The target is an acetyltransferase (GNAT) family protein from Eubacteriales: MDNNRIMKIDYEWTDGSNEDFHKFYLKTEEFYSSIVGGLKNRTAFVPYNISESIPYVLIASVSDKAVGCAGLKAYSDSEVEIKRVWVDPEFRGNHISTALMDALEKKALELGFNRAILQTRPQMEEAVHLYTKRGYALIDNYPPYDKLEGAICFAKEL

The starting design is a 65-residue minibinder: MEEFTREEFLALMRAVGLNYKRQFGGDRAAVIAYMENIMAGLLRFADYYPTDEEIDRLADEFERQ

Backbone model:
Amino acid sequence: MDNNRIMKIDYEWTDGSNEDFHKFYLKTEEFYSSIVGGLKNRTAFVPYNISESIPYVLIASVSDKAVGCAGLKAYSDSEVEIKRVWVDPEFRGNHISTALMDALEKKALELGFNRAILQTRPQMEEAVHLYTKRGYALIDNYPPYDKLEGAICFAKEL
Amino acid sequence: MEEFTREEFLALMRAVGLNYKRQFGGDRAAVIAYMENIMAGLLRFADYYPTDEEIDRLADEFERQ
Repeated sequence: MDNNRIMKIDYEWTDGSNEDFHKFYLKTEEFYSSIVGGLKNRTAFVPYNISESIPYVLIASVSDKAVGCAGLKAYSDSEVEIKRVWVDPEFRGNHISTALMDALEKKALELGFNRAILQTRPQMEEAVHLYTKRGYALIDNYPPYDKLEGAICFAKEL
Repeated sequence: MEEFTREEFLALMRAVGLNYKRQFGGDRAAVIAYMENIMAGLLRFADYYPTDEEIDRLADEFERQ
């Protein structure tokens, strides 16, 4: 499905070693710090996120420049965790996050998962809106997020 | 832009408040203040804000949890 008809957006599958994926992680951390009051509130996340290898990563690009990403990592035999959904602010409103999520949900089904789960923060307002409007339901926080201050969790049956 | 429905907004407010209370054990006023502060940032996706009665009903629910 074409976006606004004048912007061509390419989507490419890769993995967590992708350099652009790492740069988006840094942008996400910078954004989060600006809205929740600095690095103190982010220190509990850093070892968890940096130490993970995310095997399925989708990169959105415009004219060979990466502009967004999202990743999948198995959580259990039937559940896949959606991780690091990000779209650069200047490219929002072009349906990129919708396309990323469509592709991730399809990939999750192809890999044999029937339930997608994720954790976010309510201050990640665009993400909360995206998941809510895509039919994700709020659930009790699952480990390790059941001990994480201020986290909220969503799930969707695929 | 699709706005939150009333039900979606209240569900988010409930989740935010309940998670805060479970993690910090805050009194009623602290939980309400936290909910309202967080949900204020989501108002750009809504043309609805809960009444004091709706917020009190949520707070009552948390005390029964």

The site spans a helical patch on the target (Glu125, Glu126, Val128, His129, Thr132, Lys133), loops carrying Pro122, Leu138 to Asn141 and Glu149 to Ala151, and a strand carrying Ile152. The binder meets it with its opening loop, its first two helices and the loop after helix 2. Residues numbered up to 65 here are the binder's, and higher numbers are the target's. All structures and binding effects are computed, not measured.

## Variant 1

Binder Met1 grazes target His129, and Val16, in helix 1, rests on target Pro122. What follows from changing methionine 1 to serine and valine 16 to leucine?

Result: Predicted affinity increases, and this becomes the parent sequence. Ser1 has no lasting contact, while Leu16 packs against Leu138 and Ile152 and several neighboring contacts shift. Leucine's longer reach probably suits this hydrophobic pair, though neither swap is tested alone.

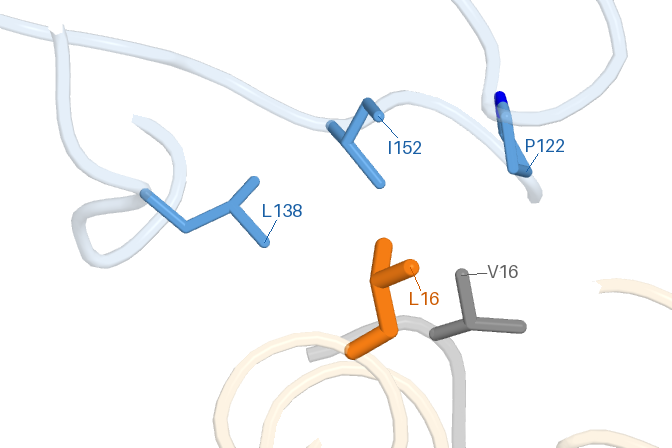
Valine 16 to leucine near Pro122, Leu138 and Ile152, with the old side chain gray, the new one orange and target residues blue. Here and below, any dashes link polar atoms that lie close in one sampled model; the text goes by what most predictions agree on, which may be fewer bonds.

## Variant 2

In helix 1, Asn19 hydrogen-bonds to target Asn141 and Phe24 lies against Glu149. What happens on swapping asparagine 19 to histidine and phenylalanine 24 to glutamine?

Result: The pair is predicted to stabilize the complex, and both are kept. His19 retains the Asn141 bond, adds one to the Ile139 backbone and touches Ile152. Gln24 only skims the target, while Gln23 trades backbone hydrogen bonds for packing against Asn141. Histidine's ability to both bond and pack may explain the gain.

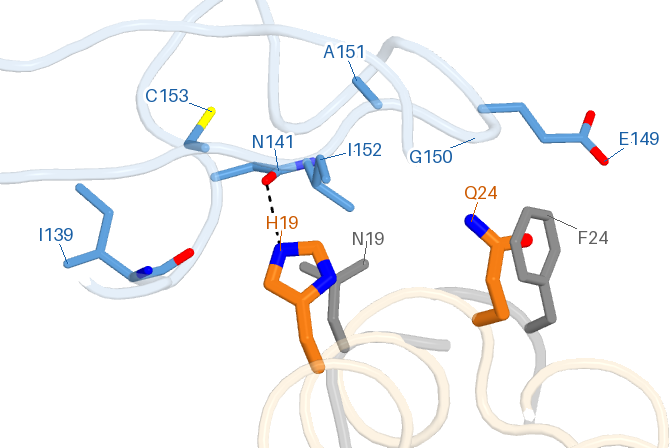
Asparagine 19 to histidine and phenylalanine 24 to glutamine, near target Ile139, Asn141, Glu149 and Ile152.

## Variant 3

Two binder loops change: Gly26 has no regular target partner, whereas Phe45 covers Glu125, Glu126 and His129. How do glycine 26 to alanine and phenylalanine 45 to tyrosine fare?

Result: Predicted affinity decreases sharply, so the parent sequence stays. Tyr45 covers the same residues, and the contacts do not explain the loss. Possibly the loop at position 26 needs a backbone shape that glycine adopts more easily than alanine.

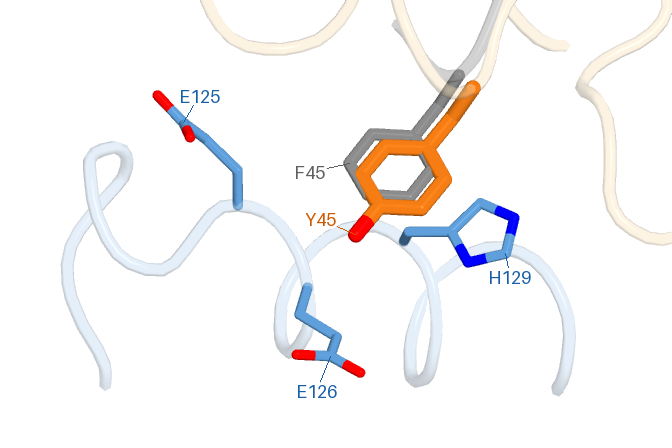
Phenylalanine 45 to tyrosine beside target Glu125, Glu126 and His129.

## Variant 4

The backbone of Glu2 bonds to target His129, and Phe4 lies across His129, Thr132 and Lys133. Ala15 (helix 1) touches Leu138, and Ile38 (helix 2) touches Pro122. What comes of glutamate 2 to alanine, phenylalanine 4 to tyrosine, alanine 15 to glutamate and isoleucine 38 to glutamine?

Result: The variant comes out behind in the prediction and is dropped. Those contacts persist and Tyr4 adds a hydrogen bond to Thr132, but binder Leu12 loses Val128. Placing polar side chains against nonpolar Leu138 and Pro122 may cost more than the new bond returns.

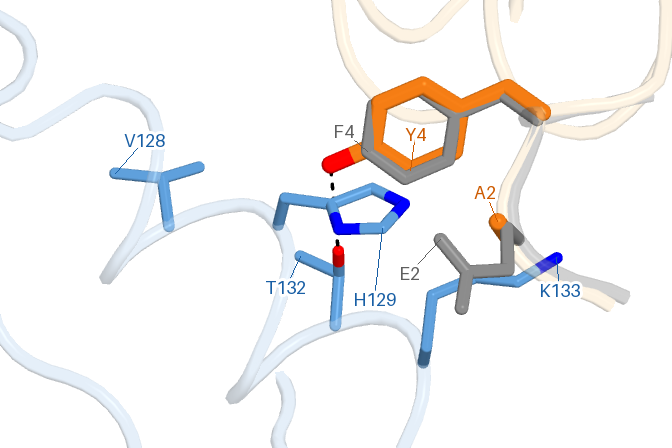
Phenylalanine 4 to tyrosine and glutamate 2 to alanine, near target His129, Thr132 and Lys133.

## Variant 5

Glu8, in helix 1, forms a salt bridge with target Lys133, Leu16 meets Leu138 and Ile152, and Phe45 sits on the helical patch. What is the effect of glutamate 8 to tyrosine, leucine 16 to tyrosine and phenylalanine 45 to tryptophan?

Result: The swaps are predicted to destabilize the complex severely and are discarded. No reliable binding arrangement emerges, so new contacts are unknown. Crowding by the larger rings and removal of the charge are both plausible causes.

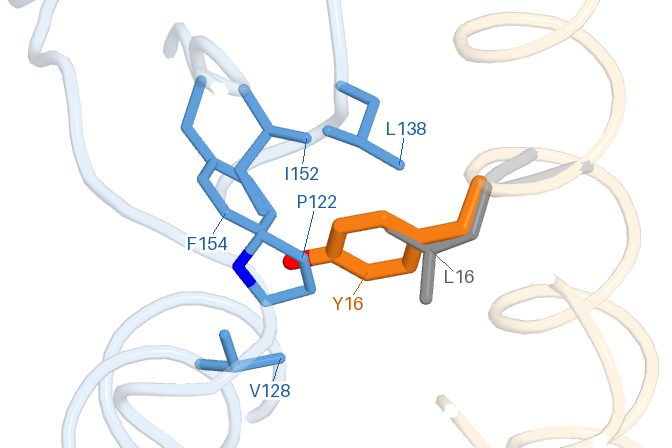
Leucine 16 to tyrosine, overlaid on the parent's pose near target Pro122, Leu138 and Ile152.

## Variant 6

His19 bonds to target Ile139 and Asn141, while Phe45 contacts Glu125, Glu126 and His129. What if we change histidine 19 to phenylalanine and phenylalanine 45 to lysine?

Result: Predicted affinity decreases greatly, and neither swap is kept. The binder cannot be placed with confidence. Phenylalanine lacks histidine's hydrogen-bonding atoms, and lysine, although opposite in charge to the glutamates, lacks a flat ring. Either loss could matter.

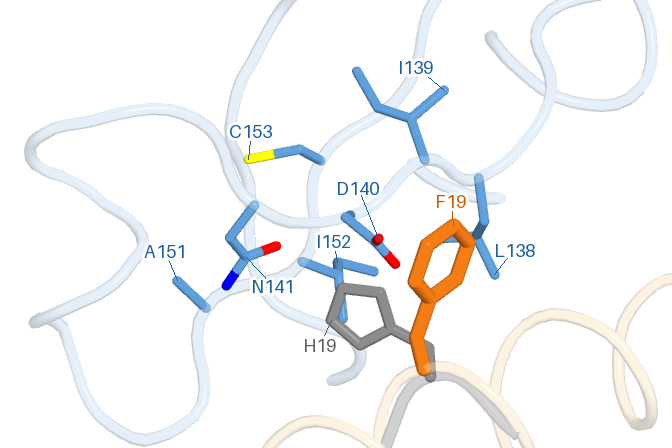
Histidine 19 to phenylalanine, overlaid on the parent's pose near target Ile139, Asn141 and Ile152.

## Variant 7

Besides its hydrogen bonds, His19 leans on target Ile152, and Ile38 leans on Pro122. Where do histidine 19 to asparagine and isoleucine 38 to valine leave the design?

Result: It comes out behind in the prediction, and the parent sequence stands. Val38 still reaches Pro122, but Asn19 only brushes the target. The lost bonding and packing at position 19 are the likelier cause.

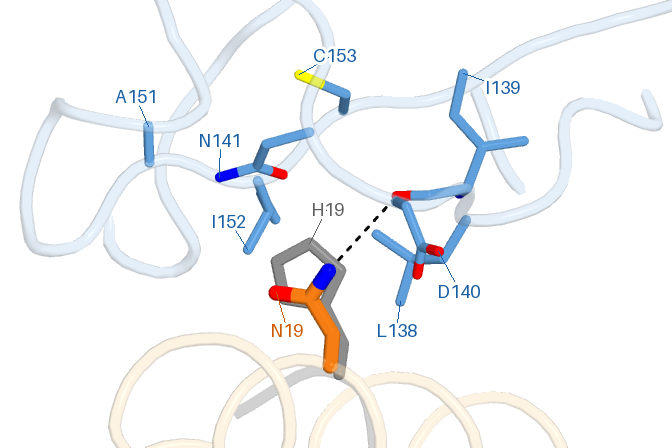
Histidine 19 to asparagine beside target Ile139, Asn141 and Ile152.

## Variant 8

Glu2 holds target His129 through its backbone, Tyr34 in helix 2 touches Pro122, and Phe45 covers the helical patch. What do glutamate 2 to glutamine, tyrosine 34 to methionine and phenylalanine 45 to lysine do?

Result: A large decrease in predicted affinity rules them out. The modelled placement is too uncertain to read. Both variants carrying Lys45 behave this way, suggesting that the ring matters, though each includes other swaps.

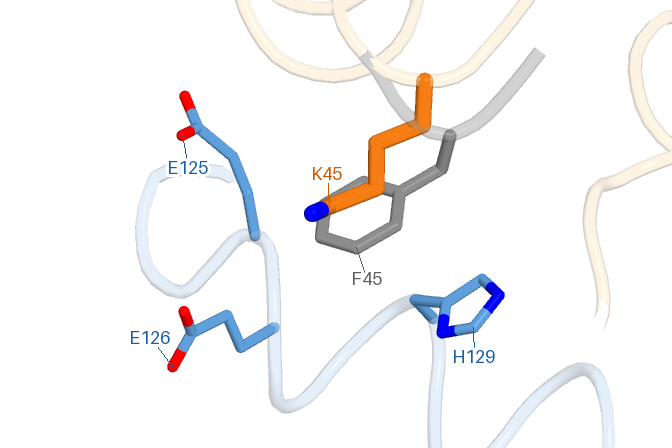
Phenylalanine 45 to lysine, overlaid on the parent's pose near target Glu125, Glu126 and His129.

## Variant 9

The backbones of Glu2 and Glu3 bond to target His129 and Lys133. Leu12 (helix 1) touches Val128, and Leu42 (helix 2) touches Glu125 and Val128. How does the design respond to glutamate 2 to aspartate, glutamate 3 to leucine, leucine 12 to glycine and leucine 42 to phenylalanine?

Result: This set is predicted to destabilize the complex and is dropped. The backbone bonds survive and Phe42 keeps leucine's partners, but Gly12 loses contact and binder Arg44 loses its salt bridge to Glu125. Glycine is a likely contributor, since it removes packing and tends to weaken helices.

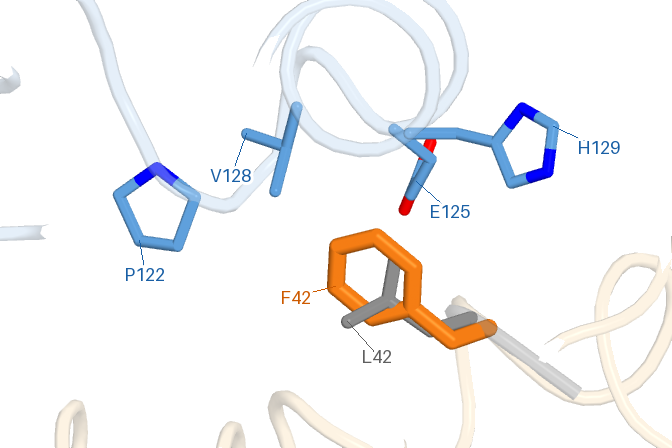
Leucine 42 to phenylalanine near target Glu125 and Val128.

## Variant 10

Ile38 rests on target Pro122, while Glu36 (helix 2) and Arg57 (helix 3) make no consistent contact. What follows from glutamate 36 to lysine, isoleucine 38 to valine and arginine 57 to alanine?

Result: Predicted affinity increases, and all three enter the parent sequence. Val38 stays on Pro122 and the others remain off the target, so the contacts offer no explanation. An effect on the binder's own fold or charge is possible.

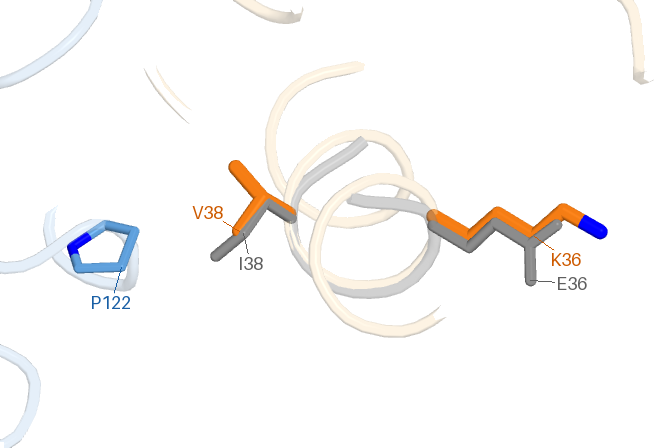
Isoleucine 38 to valine and glutamate 36 to lysine, with target Pro122.

## Variant 11

Glu3 makes a backbone bond to target Lys133, and Phe45 lies over Glu125, Glu126 and His129. How do glutamate 3 to proline and phenylalanine 45 to tyrosine compare?

Result: Predicted affinity is essentially unchanged, and the parent sequence is retained. Both positions keep their contacts. Binder Glu8 gains packing against Lys133, while Ser1 loses a backbone bond to Lys133 and Arg44 its bridge to Glu126. Tyr45 thus appears tolerable, pointing to Ala26 as the problem in variant 3.

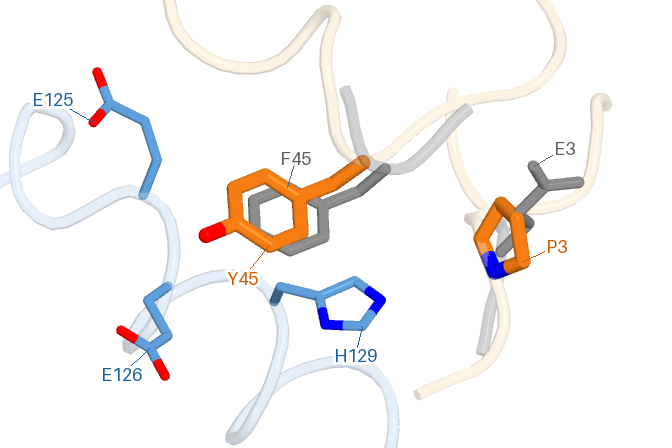
Phenylalanine 45 to tyrosine and glutamate 3 to proline, with target Glu125, Glu126 and His129.

## Variant 12

Phe4 spans target His129, Thr132 and Lys133, and Leu42 meets Glu125 and Val128. What happens with phenylalanine 4 to glutamine and leucine 42 to proline?

Result: The variant comes out far behind in the prediction and is discarded. It has no dependable modelled position. Both swaps cut hydrophobic surface facing the helical patch, and proline may also distort helix 2.

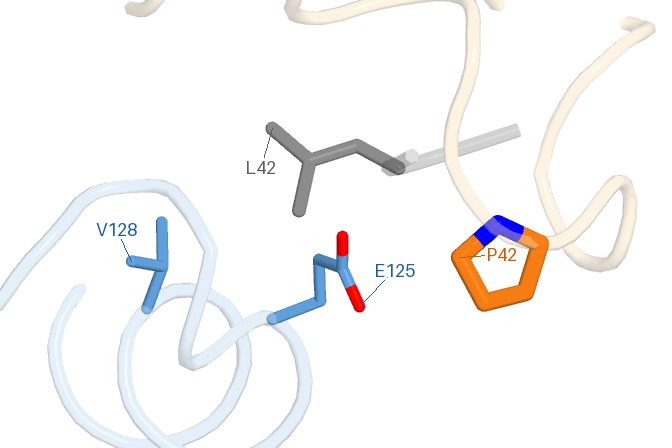
Leucine 42 to proline, overlaid on the parent's pose near target Glu125 and Val128.

## Variant 13

Glu3 bonds to target Lys133 and Phe45 covers the helical patch, while Met13 (helix 1) and Phe62 (helix 3) lack lasting target contacts. What comes of glutamate 3 to proline, methionine 13 to leucine, phenylalanine 45 to tyrosine and phenylalanine 62 to isoleucine?

Result: Together they are predicted to stabilize the complex, and all are carried forward. Pro3 and Tyr45 keep the existing contacts, while Ser1 loses Lys133, Tyr34 loses Pro122 and Arg44 loses its bridge to Glu125. Because Pro3 and Tyr45 were neutral as a pair, the gain seems to need Leu13, Ile62 or both, perhaps through packing within the binder.

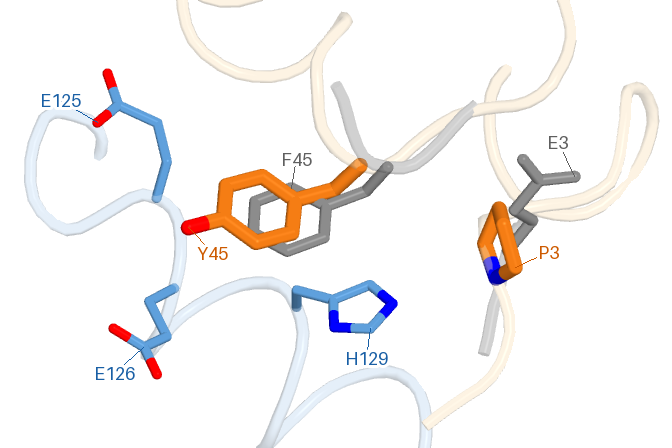
Phenylalanine 45 to tyrosine and glutamate 3 to proline, shown with target Glu125, Glu126 and His129.

## Variant 14

Gln23, in helix 1, lies against target Asn141, and Tyr45 against Glu125, Glu126 and His129. What is the effect of glutamine 23 to arginine and tyrosine 45 to aspartate?

Result: Predicted affinity decreases steeply, and both are rejected. Arg23 adds hydrogen bonds to the Asp146 and Leu148 backbones, but Asp45 disengages and His19 loses its Ile139 bond. Aspartate probably suffers both from lacking a ring and from repulsion by the target's glutamates.

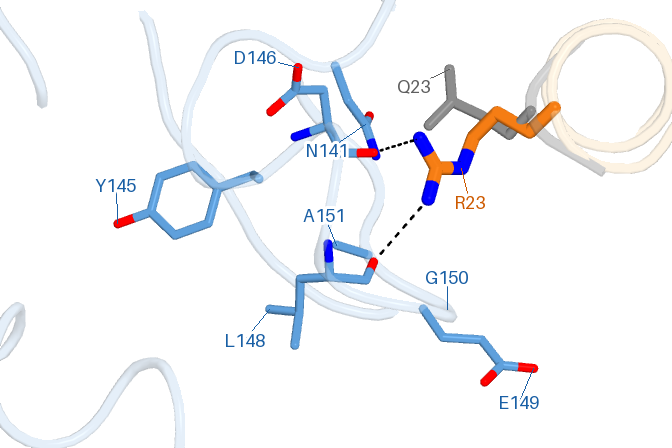
Glutamine 23 to arginine near target Asn141, Asp146 and Leu148.

## Variant 15

Phe4 contacts target His129, Thr132 and Lys133, and Arg22 in helix 1 forms a salt bridge with Asp140. How do phenylalanine 4 to tryptophan and arginine 22 to tyrosine fare?

Result: The variant comes out about level in the prediction and is not adopted. Trp4 rests on Val128 and His129 and hydrogen-bonds to Thr132, while Tyr22 finds no stable partner. Either the salt bridge contributes little or tryptophan offsets its loss.

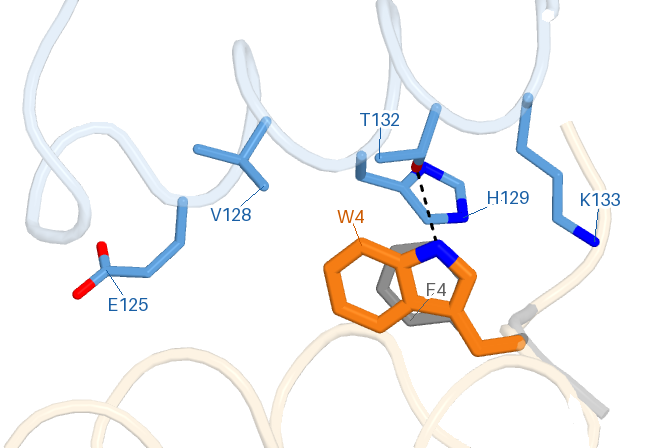
Phenylalanine 4 to tryptophan near target Val128, His129, Thr132 and Lys133.

## Variant 16

Gln23 touches target Asn141, and Val38 touches Pro122. What if we swap glutamine 23 to methionine and valine 38 to alanine?

Result: Predicted affinity holds roughly steady, and the parent sequence remains. Met23 packs against both Asp140 and Asn141, whereas Ala38 falls short of Pro122. The effects may cancel, or both may be minor.

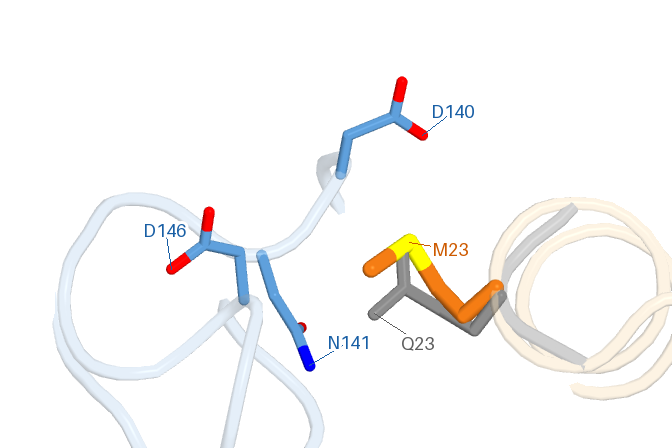
Glutamine 23 to methionine near target Asp140 and Asn141.

## Variant 17

Glu2 bonds to target His129, Ala15 touches Leu138, Arg22 pairs with Asp140, and Leu42 meets Glu125 and Val128. What follows from glutamate 2 to histidine, alanine 15 to serine, arginine 22 to tyrosine and leucine 42 to arginine?

Result: These swaps are predicted to destabilize the complex greatly, and none is kept. No trustworthy binding geometry is found. A charge against hydrophobic Val128 is a reasonable suspect, but the four swaps cannot be separated.

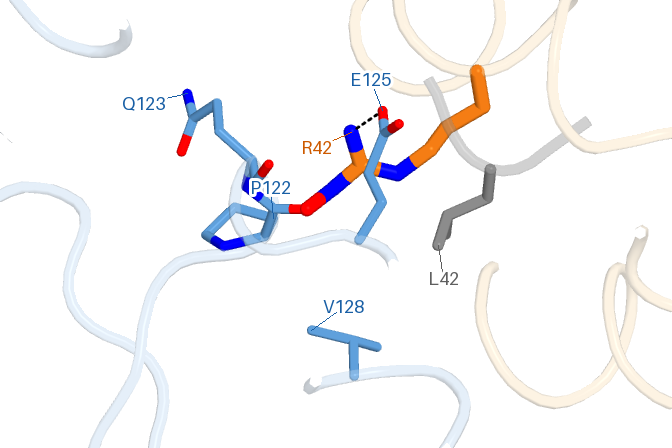
Leucine 42 to arginine, overlaid on the parent's pose near target Pro122, Glu125 and Val128.

## What the predictions favor

The best design is variant 13, which also inherits the swaps of variants 1, 2 and 10 and comes out far ahead of the start in the prediction: SEPFTREEFLALLRALGLHYKRQQGGDRAAVIAYMKNVMAGLLRYADYYPTDEEIDALADEIERQ

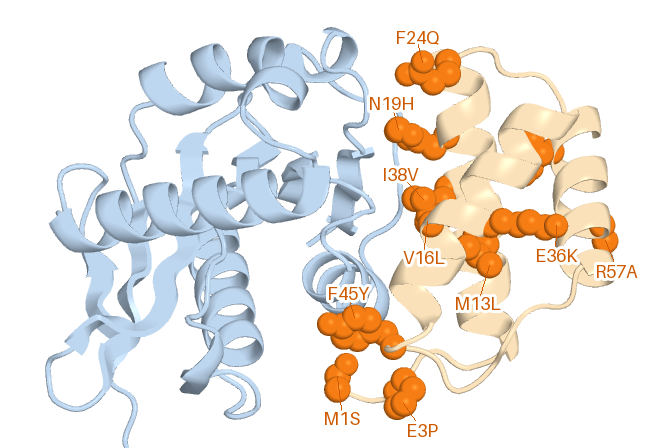
The final complex, with the target pale blue, the binder pale orange and side chains that differ from the start as orange spheres.

Against the target's helical patch, the predictions favor aromatic rings at binder positions 4 and 45, with either phenylalanine or tyrosine at 45, and leucines at 12 and 42 to cover Val128. Glu8 supplies a salt bridge to Lys133, while positions 2 and 3 bond through the backbone and keep those bonds with several different side chains.

Along the target's loop and strand, the favored design places Ala15 and Leu16 against Leu138, with Leu16 also reaching Ile152. His19 combines packing with hydrogen bonds to Ile139 and Asn141. Positions 22, 23 and 38 appear more forgiving, and swaps away from the interface can also raise predicted affinity.

The predictions disfavor variants with a charge at 45, proline or arginine at 42, glycine at 12, tyrosine at 16, alanine at 26, polar residues at 15, glutamine at 4, or a replacement for His19. Each was tested alongside other swaps, so its individual role remains an inference.